# Editing a nanobody against methionine aminopeptidase

The target was methionine aminopeptidase from Bacteria candidate phyla.

Target sequence: MPISIKTKQEIAILREGGKRLAEILRAVAAEVKAGVSTHALNDLAEKLITERGDTPSFLGYSPSGAKRPFPAALCVSVNDEVVHGIPNETEKFLKEGDIVTLDAGLIHQGLFTDSAITVGVGKINEKAQKLIDVTKKSLSVGIKAVRAGATTGDIGYAIEKFVKPFGYGIVRELAGHGVGYAVHEEPFVPNFGKRGEGVVLKAGMVLAIEPMLNEGGAVVKLASDGYTYRTRDGSRSAHFEHTVVVTENGSDILTAS

Starting nanobody: QVQLQESGGGLVQAGGSLTLSCAVSGLTYSINAVGWFRQAPGKEREFVAAIFWLAGDTYYTDSVKGRFTISRDNAKNTVFLQMNSLKPEDTAVYYCAAKPWTPQGDIDDVDAYIYWGQGTQVTVSS

In silico complex, binder last:
Amino acid sequence: MPISIKTKQEIAILREGGKRLAEILRAVAAEVKAGVSTHALNDLAEKLITERGDTPSFLGYSPSGAKRPFPAALCVSVNDEVVHGIPNETEKFLKEGDIVTLDAGLIHQGLFTDSAITVGVGKINEKAQKLIDVTKKSLSVGIKAVRAGATTGDIGYAIEKFVKPFGYGIVRELAGHGVGYAVHEEPFVPNFGKRGEGVVLKAGMVLAIEPMLNEGGAVVKLASDGYTYRTRDGSRSAHFEHTVVVTENGSDILTAS
Amino acid sequence: QVQLQESGGGLVQAGGSLTLSCAVSGLTYSINAVGWFRQAPGKEREFVAAIFWLAGDTYYTDSVKGRFTISRDNAKNTVFLQMNSLKPEDTAVYYCAAKPWTPQGDIDDVDAYIYWGQGTQVTVSS
Repeated sequence: MPISIKTKQEIAILREGGKRLAEILRAVAAEVKAGVSTHALNDLAEKLITERGDTPSFLGYSPSGAKRPFPAALCVSVNDEVVHGIPNETEKFLKEGDIVTLDAGLIHQGLFTDSAITVGVGKINEKAQKLIDVTKKSLSVGIKAVRAGATTGDIGYAIEKFVKPFGYGIVRELAGHGVGYAVHEEPFVPNFGKRGEGVVLKAGMVLAIEPMLNEGGAVVKLASDGYTYRTRDGSRSAHFEHTVVVTENGSDILTAS
Repeated sequence: QVQLQESGGGLVQAGGSLTLSCAVSGLTYSINAVGWFRQAPGKEREFVAAIFWLAGDTYYTDSVKGRFTISRDNAKNTVFLQMNSLKPEDTAVYYCAAKPWTPQGDIDDVDAYIYWGQGTQVTVSS
């Protein structure tokens, strides 16, 4: 598949969808507290997406290799769950000291955006807060490497170089990706790499950049539900994601309010 | 879009060594990992070892740890499987395979690998 360049009109639609998604994730995050069910967080996300006329992009989505469609609007990934946690198949309640990643996508006027944040549940320990802060900063570092003429390797290199002194595992199995016409498009955007390698970025490309960092080693394992990835060593994992558009001299974050 | 070609199989005595090669061509930036799988007669294809294409991290099934080494020659887009201390139980057709970037599938899951070589026979005699 050729890597798409979105038009000015498409970027305007993506910007509105991204703003809506950012507002929705903030509203769902405001409901994170000890005792809240993951099912309730998903119901809220689905309601907020649909009441404005948009569609949850994850609900019913079957990515390559999946044995069944994703059954929810929101991924809720707690502690050692890296990504794609299913919020609504078992009763799960958040507990004081947990960290939780909220990851959602929506379709606005036929175009897709994707974003994720990790927040603490009540008071969390210093190691957990540091993981969250470093992961969030690593996303900013990756975004700052985006411009026309840079490569996907430049993005991954910037993230990896920033993360290295903290000793966190950078997940290998998963990557950022193109987005806009579908949930997942080329190019893939690894969270590690070498300068100058990979795909050359062009203005109008739309990318999801999404570092996933583990307190321990990088290795993950797919759970029996077919979707949840966990750290193999049980360490906590944090995940932040923005949808951005490549510009001539940088990028614009589309999933900002 | 990705093609793989194995070489290096053959007959070897128990305790001996053999090196398998996998030449990888095509859209290599689309590859997450390259792995070796094997299939003995009457058995299902099983994971042996894998290397992440960019990161270089390696993973092994328990039965080969300490005996087999997977590596990549970055300049030639070639992945190697060095097999030492071979046992008759290692007799199988060995397949090189590539796992693309996808949101689904573990490094050791045969179903996560969608590009496959033709296979090369390794026979270890007692």

All structures and binding outcomes here were computed predictions, not measurements.

## G105R and D111G

The first design tried G to R at position 105 and D to G at position 111; predicted binding dropped sharply. In the binder's CDR3 loop, the backbone of G105 had hydrogen-bonded to target Y229, while D111 had no stable contact. The variant could not be placed reliably on the target, so its contacts offered no explanation. Both edits were discarded.

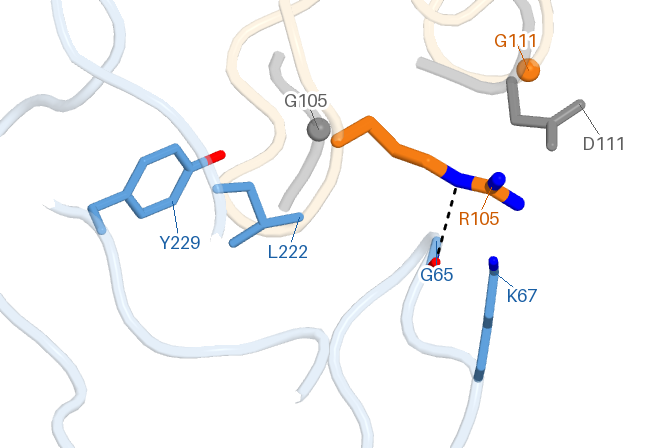
G105R and D111G near target G65, K67, L222 and Y229, with old side chains gray, new ones orange and target residues blue. The close-ups each come from a single predicted structure, whose polar contacts are dashed; the text follows the consensus of the predictions, so the two can differ.

## N32H and W101Y

With N to H at position 32 and W to Y at position 101, modelled binding was far weaker than in the parent sequence. Binder N32, in CDR1, had hydrogen-bonded to the backbone of target R172. Binder W101, in CDR3, had rested against target E173, L174, A175, F188 and P190, a largely nonpolar patch suited to a broad ring. No dependable pose emerged, and either edit could have been responsible. Neither was kept.

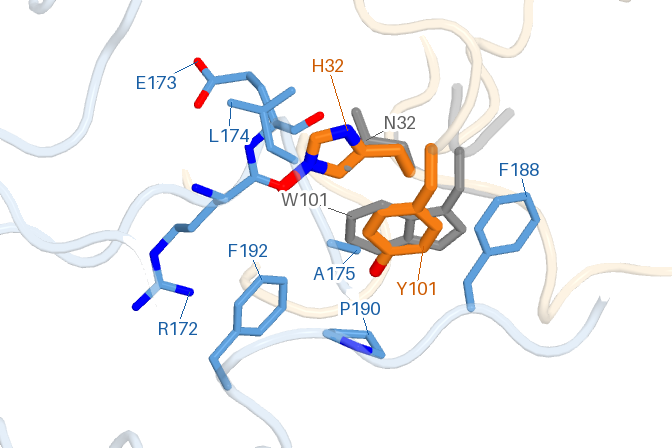
W101Y and N32H with target R172, E173, L174, F188 and P190.

## T102G and D106L

Predicted binding improved with T to G at position 102 and D to L at position 106. Binder position 102 only grazed the target before and after. Binder D106 had formed a salt bridge with target K221 and a hydrogen bond to the backbone of target L222, whereas L106 packed against target V220, K221, L222 and Y229. The salt bridge from binder D108 to target R232 also disappeared. Nonpolar packing may have outweighed these polar losses, though the glycine could also have contributed. This design became the parent sequence.

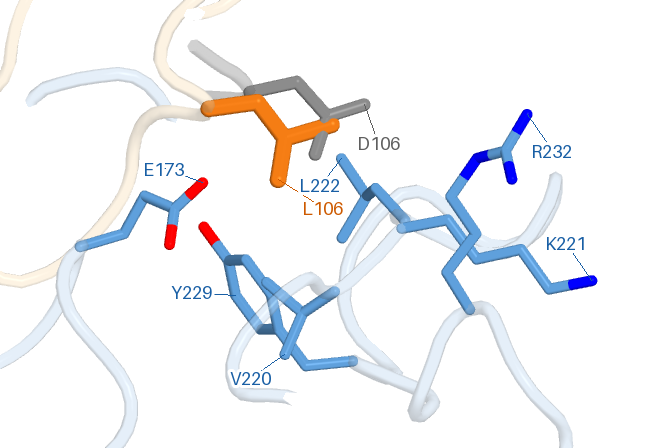
D106L with target V220, K221, L222, Y229 and R232.

## N32D and K99R

The next design tried N to D at position 32 and K to R at position 99; computed binding fell steeply. Binder N32 had hydrogen-bonded to the backbone of target R172, and binder K99 had brushed target E173. Aspartate lacks asparagine's side-chain hydrogen-bond donor, which might have mattered, but the new pose was too uncertain to tell. The parent sequence stood.

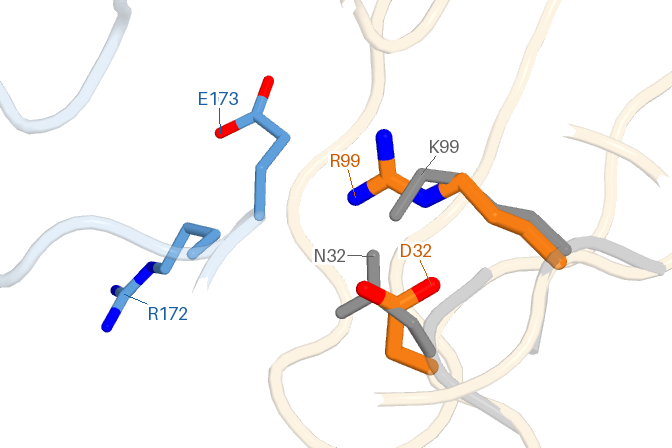
N32D and K99R near target R172 and E173, with the variant laid onto the earlier design's pose.

## F52H and Q104N

In the design with F to H at position 52 and Q to N at position 104, predicted binding was much weaker than in the parent sequence. Binder F52, in CDR2, had lain against target R172 and E173; histidine reached only R172. Binder Q104 had packed against target A66 and Y227, while the shorter asparagine merely skimmed S64 and Y229. Binder W101 also lost target F192. A new salt bridge from binder K99 to target E173 apparently could not compensate, and the edits were dropped.

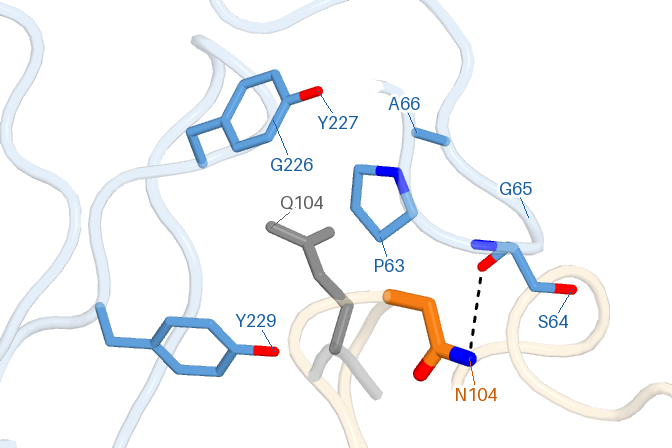
Q104N with target S64, A66, Y227 and Y229.

## P103S and G105L

Modelled binding improved with P to S at position 103 and G to L at position 105. Binder P103 had packed against target P63 and H184, whereas serine only brushed S64 and Y229. Binder L105 settled against target G65, and the backbone hydrogen bond to target Y229 passed from binder position 105 to Q104. Binder Q104 also gained a backbone-to-backbone hydrogen bond with target S64, and binder L106 reached target E173. Together the edits seemed to reseat CDR3, and both entered the parent sequence.

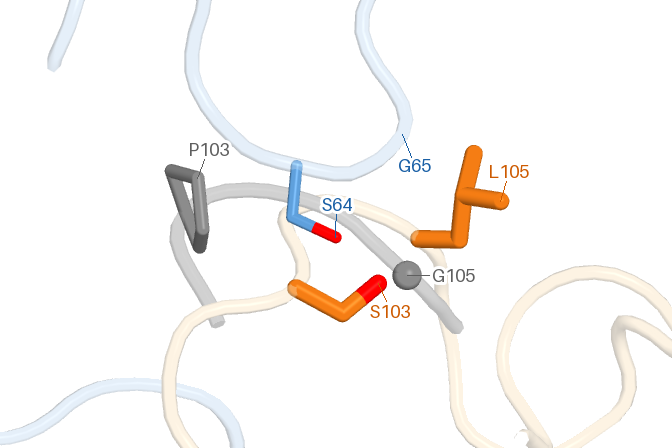
P103S and G105L near target S64 and G65, with the old binder laid onto the new pose.

## F52W and Y59H

This design tried F to W at position 52 and Y to H at position 59; predicted binding dropped. Binder W52 kept the contacts with target R172 and E173, but H59 lost tyrosine's contact with target V219, and binder D57 stopped packing against target R172. The larger ring may have disturbed the fit around that arginine, although its effect was not isolated. Neither edit was retained.

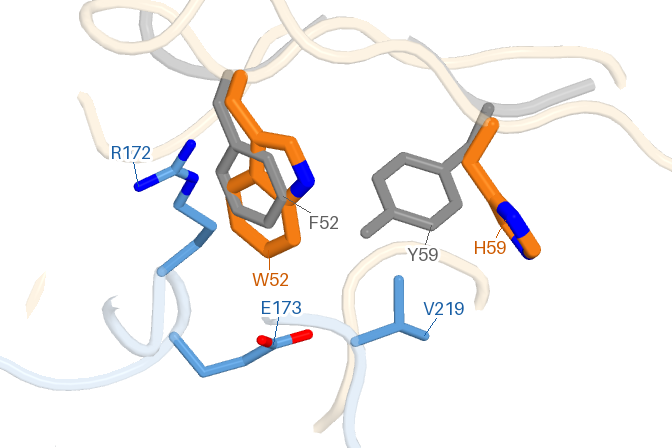
F52W and Y59H with target R172, E173 and V219.

## F52N and D57I

With F to N at position 52 and D to I at position 57, computed binding was far weaker than in the parent sequence. Binder N52 lost target E173 and scarcely reached R172. Binder I57 still lay against that arginine but could not form aspartate's salt bridge. Binder W101 gained target R172, while binder L54 and L106 lost target P190 and E173, respectively. Removing both a ring and a complementary charge beside the arginine was probably costly. The edits were set aside.

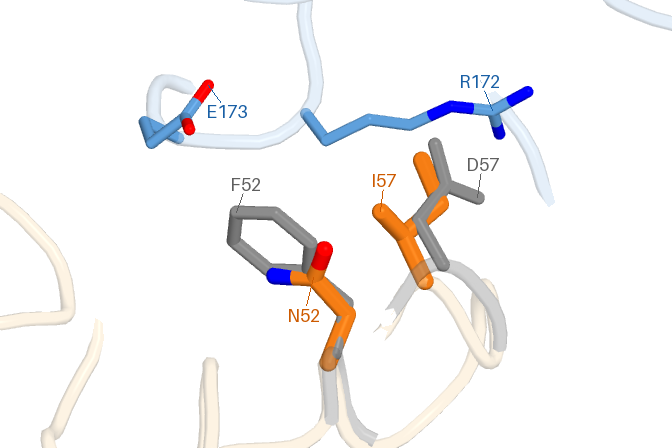
F52N and D57I with target R172 and E173.

## W101Y and S103E

Predicted binding worsened greatly with W to Y at position 101 and S to E at position 103. Binder Y101 retained target A175, F188 and P190 but lost L174 and F192, and binder L106 lost target E173. Binder E103 engaged more than serine had, packing against target P63 and H84 and hydrogen-bonding to H184. The smaller ring, or the cost of partly burying a charge, may have outweighed those gains. The parent sequence was unchanged.

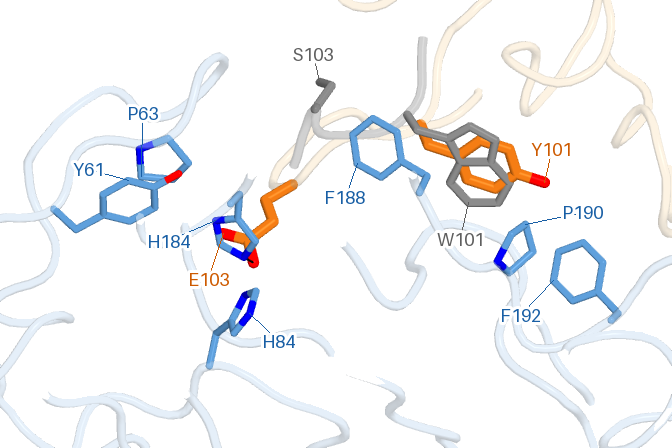
W101Y and S103E with target P63, H84, H184, F188, P190 and F192.

## L54F and A55S

Another design tried L to F at position 54 and A to S at position 55; modelled binding fell sharply. Binder L54 had touched target P190 and F192, but phenylalanine met only F192. Binder S55 kept alanine's contacts with target R172 and F192, while binder D57 lost its packing against R172. This surface may have suited a flat ring or an added hydroxyl poorly. Both edits were discarded.

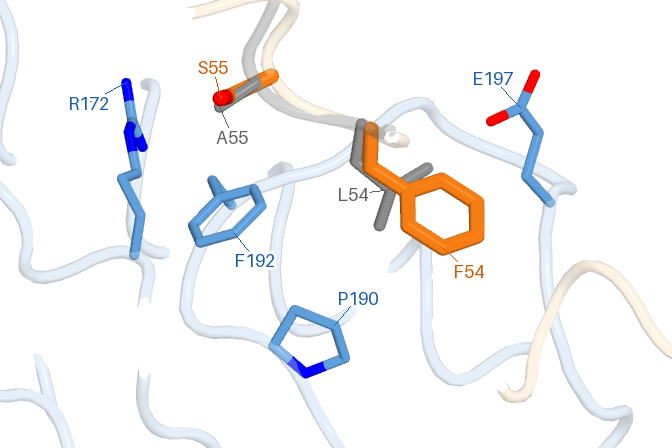
A55S and L54F with target R172, P190, F192 and E197.

## Y59T and S103Q

In the design with Y to T at position 59 and S to Q at position 103, predicted binding was stronger than in the parent sequence. Binder T59 gave up target V219, while Q103 turned serine's glancing contact with target S64 into a hydrogen bond. Binder Q104 gained packing against target Y229 and a hydrogen bond to the backbone of target Y227. The backbone bond to target Y229 moved from binder Q104 to L105. The long, neutral amide plausibly helped settle the loop, though neither edit was tested alone. Both were carried forward.

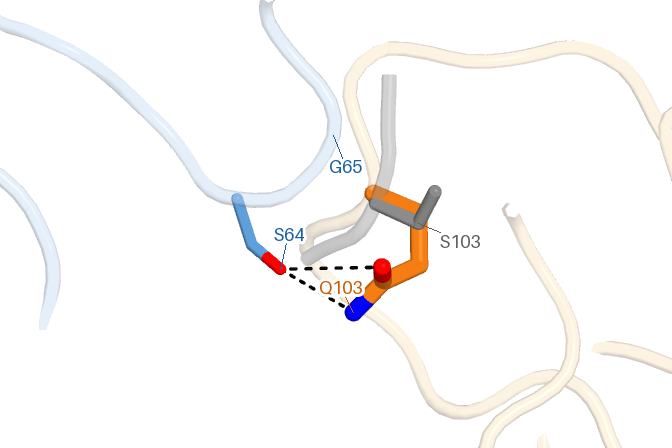
S103Q with target S64 and G65.

## D57E and I107L

Computed binding worsened with D to E at position 57 and I to L at position 107. Binder E57 preserved the packing and salt bridge with target R172. Binder L107, however, lost isoleucine's backbone hydrogen bond to target E173 and only grazed that residue, which binder L106 also ceased to pack against. Altered side-chain branching may have shifted the backbone, but a cost from the longer acid remained possible. Neither edit was kept.

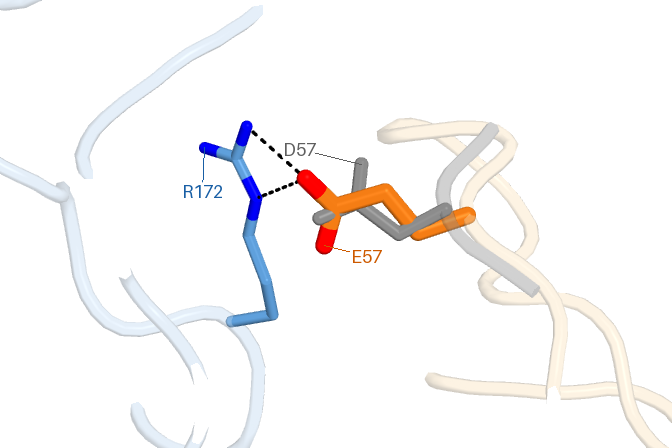
D57E with target R172.

## F52N and W101F

This design tried F to N at position 52 and W to F at position 101; predicted binding declined. Binder N52 held target R172 but not E173. Binder F101 kept target A175, F188, P190 and F192 while losing E173 and L174. Binder D57 and L106 also lost their packing against target R172 and E173, respectively. The smaller side chains seemed to leave this stretch less well covered, and the parent sequence stood.

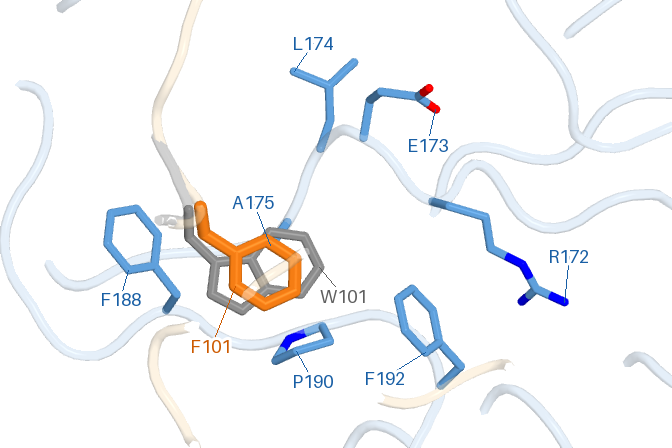
W101F with target E173, L174, A175, F188, P190 and F192.

## Y29I and K99T

With Y to I at position 29 and K to T at position 99, modelled binding was much weaker than in the parent sequence. Binder I29 kept tyrosine's contact with target V199 and added G198. Binder T99 lost lysine's light touch on target E173, although binder I107 gained packing there. Elsewhere, binder N32 lost its hydrogen bond to target R172, and binder L54 left target P190 and F192. These indirect losses suggested that one or both original residues helped position the loops. The edits were dropped.

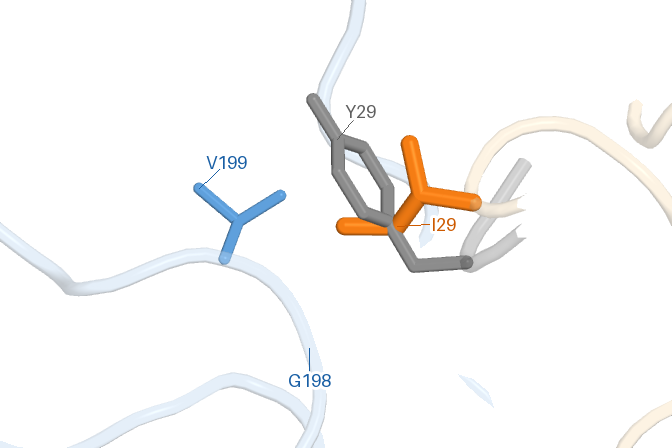
Y29I with target G198 and V199.

## The final design and what the predictions favored

The best design carried Y to T at position 59, T to G at position 102, P to Q at position 103 (by way of S), G to L at position 105 and D to L at position 106. It was predicted to bind far better than the starting nanobody, with a confidently modelled interface.

Final sequence: QVQLQESGGGLVQAGGSLTLSCAVSGLTYSINAVGWFRQAPGKEREFVAAIFWLAGDTTYTDSVKGRFTISRDNAKNTVFLQMNSLKPEDTAVYYCAAKPWGQQLLIDDVDAYIYWGQGTQVTVSS

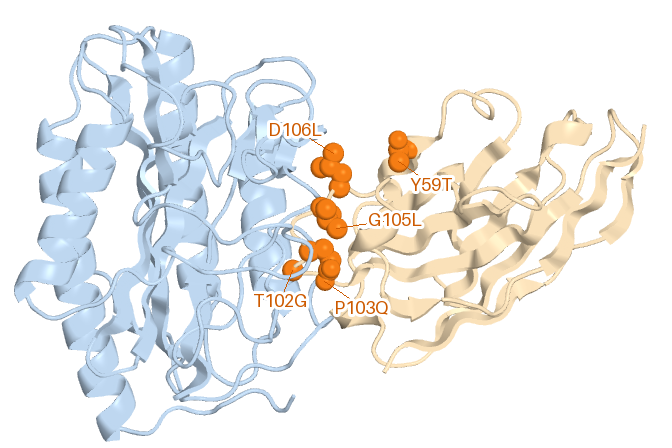
The whole final complex, with the target pale blue, the binder pale orange and side chains that differ from the start as orange spheres.

The predictions favored a binder that surrounded target R172 with an amide at position 32, a phenyl ring at 52, a small nonpolar residue at 55 and aspartate at 57. They favored binder L54 and W101 on the nonpolar patch around target P190 and F192. Further along CDR3, the preferred combination was glycine at 102, neutral hydrogen-bonding glutamines at 103 and 104, leucines for packing at 105 and 106, and isoleucine at 107, its backbone bonded to target E173.

The predictions disfavored designs with smaller rings at binder position 101, a shorter amide at 104, glutamate at 103, arginine at 105, or replacements for N32, F52, D57 or K99. Because the edits came in pairs, each single-position preference remained an inference.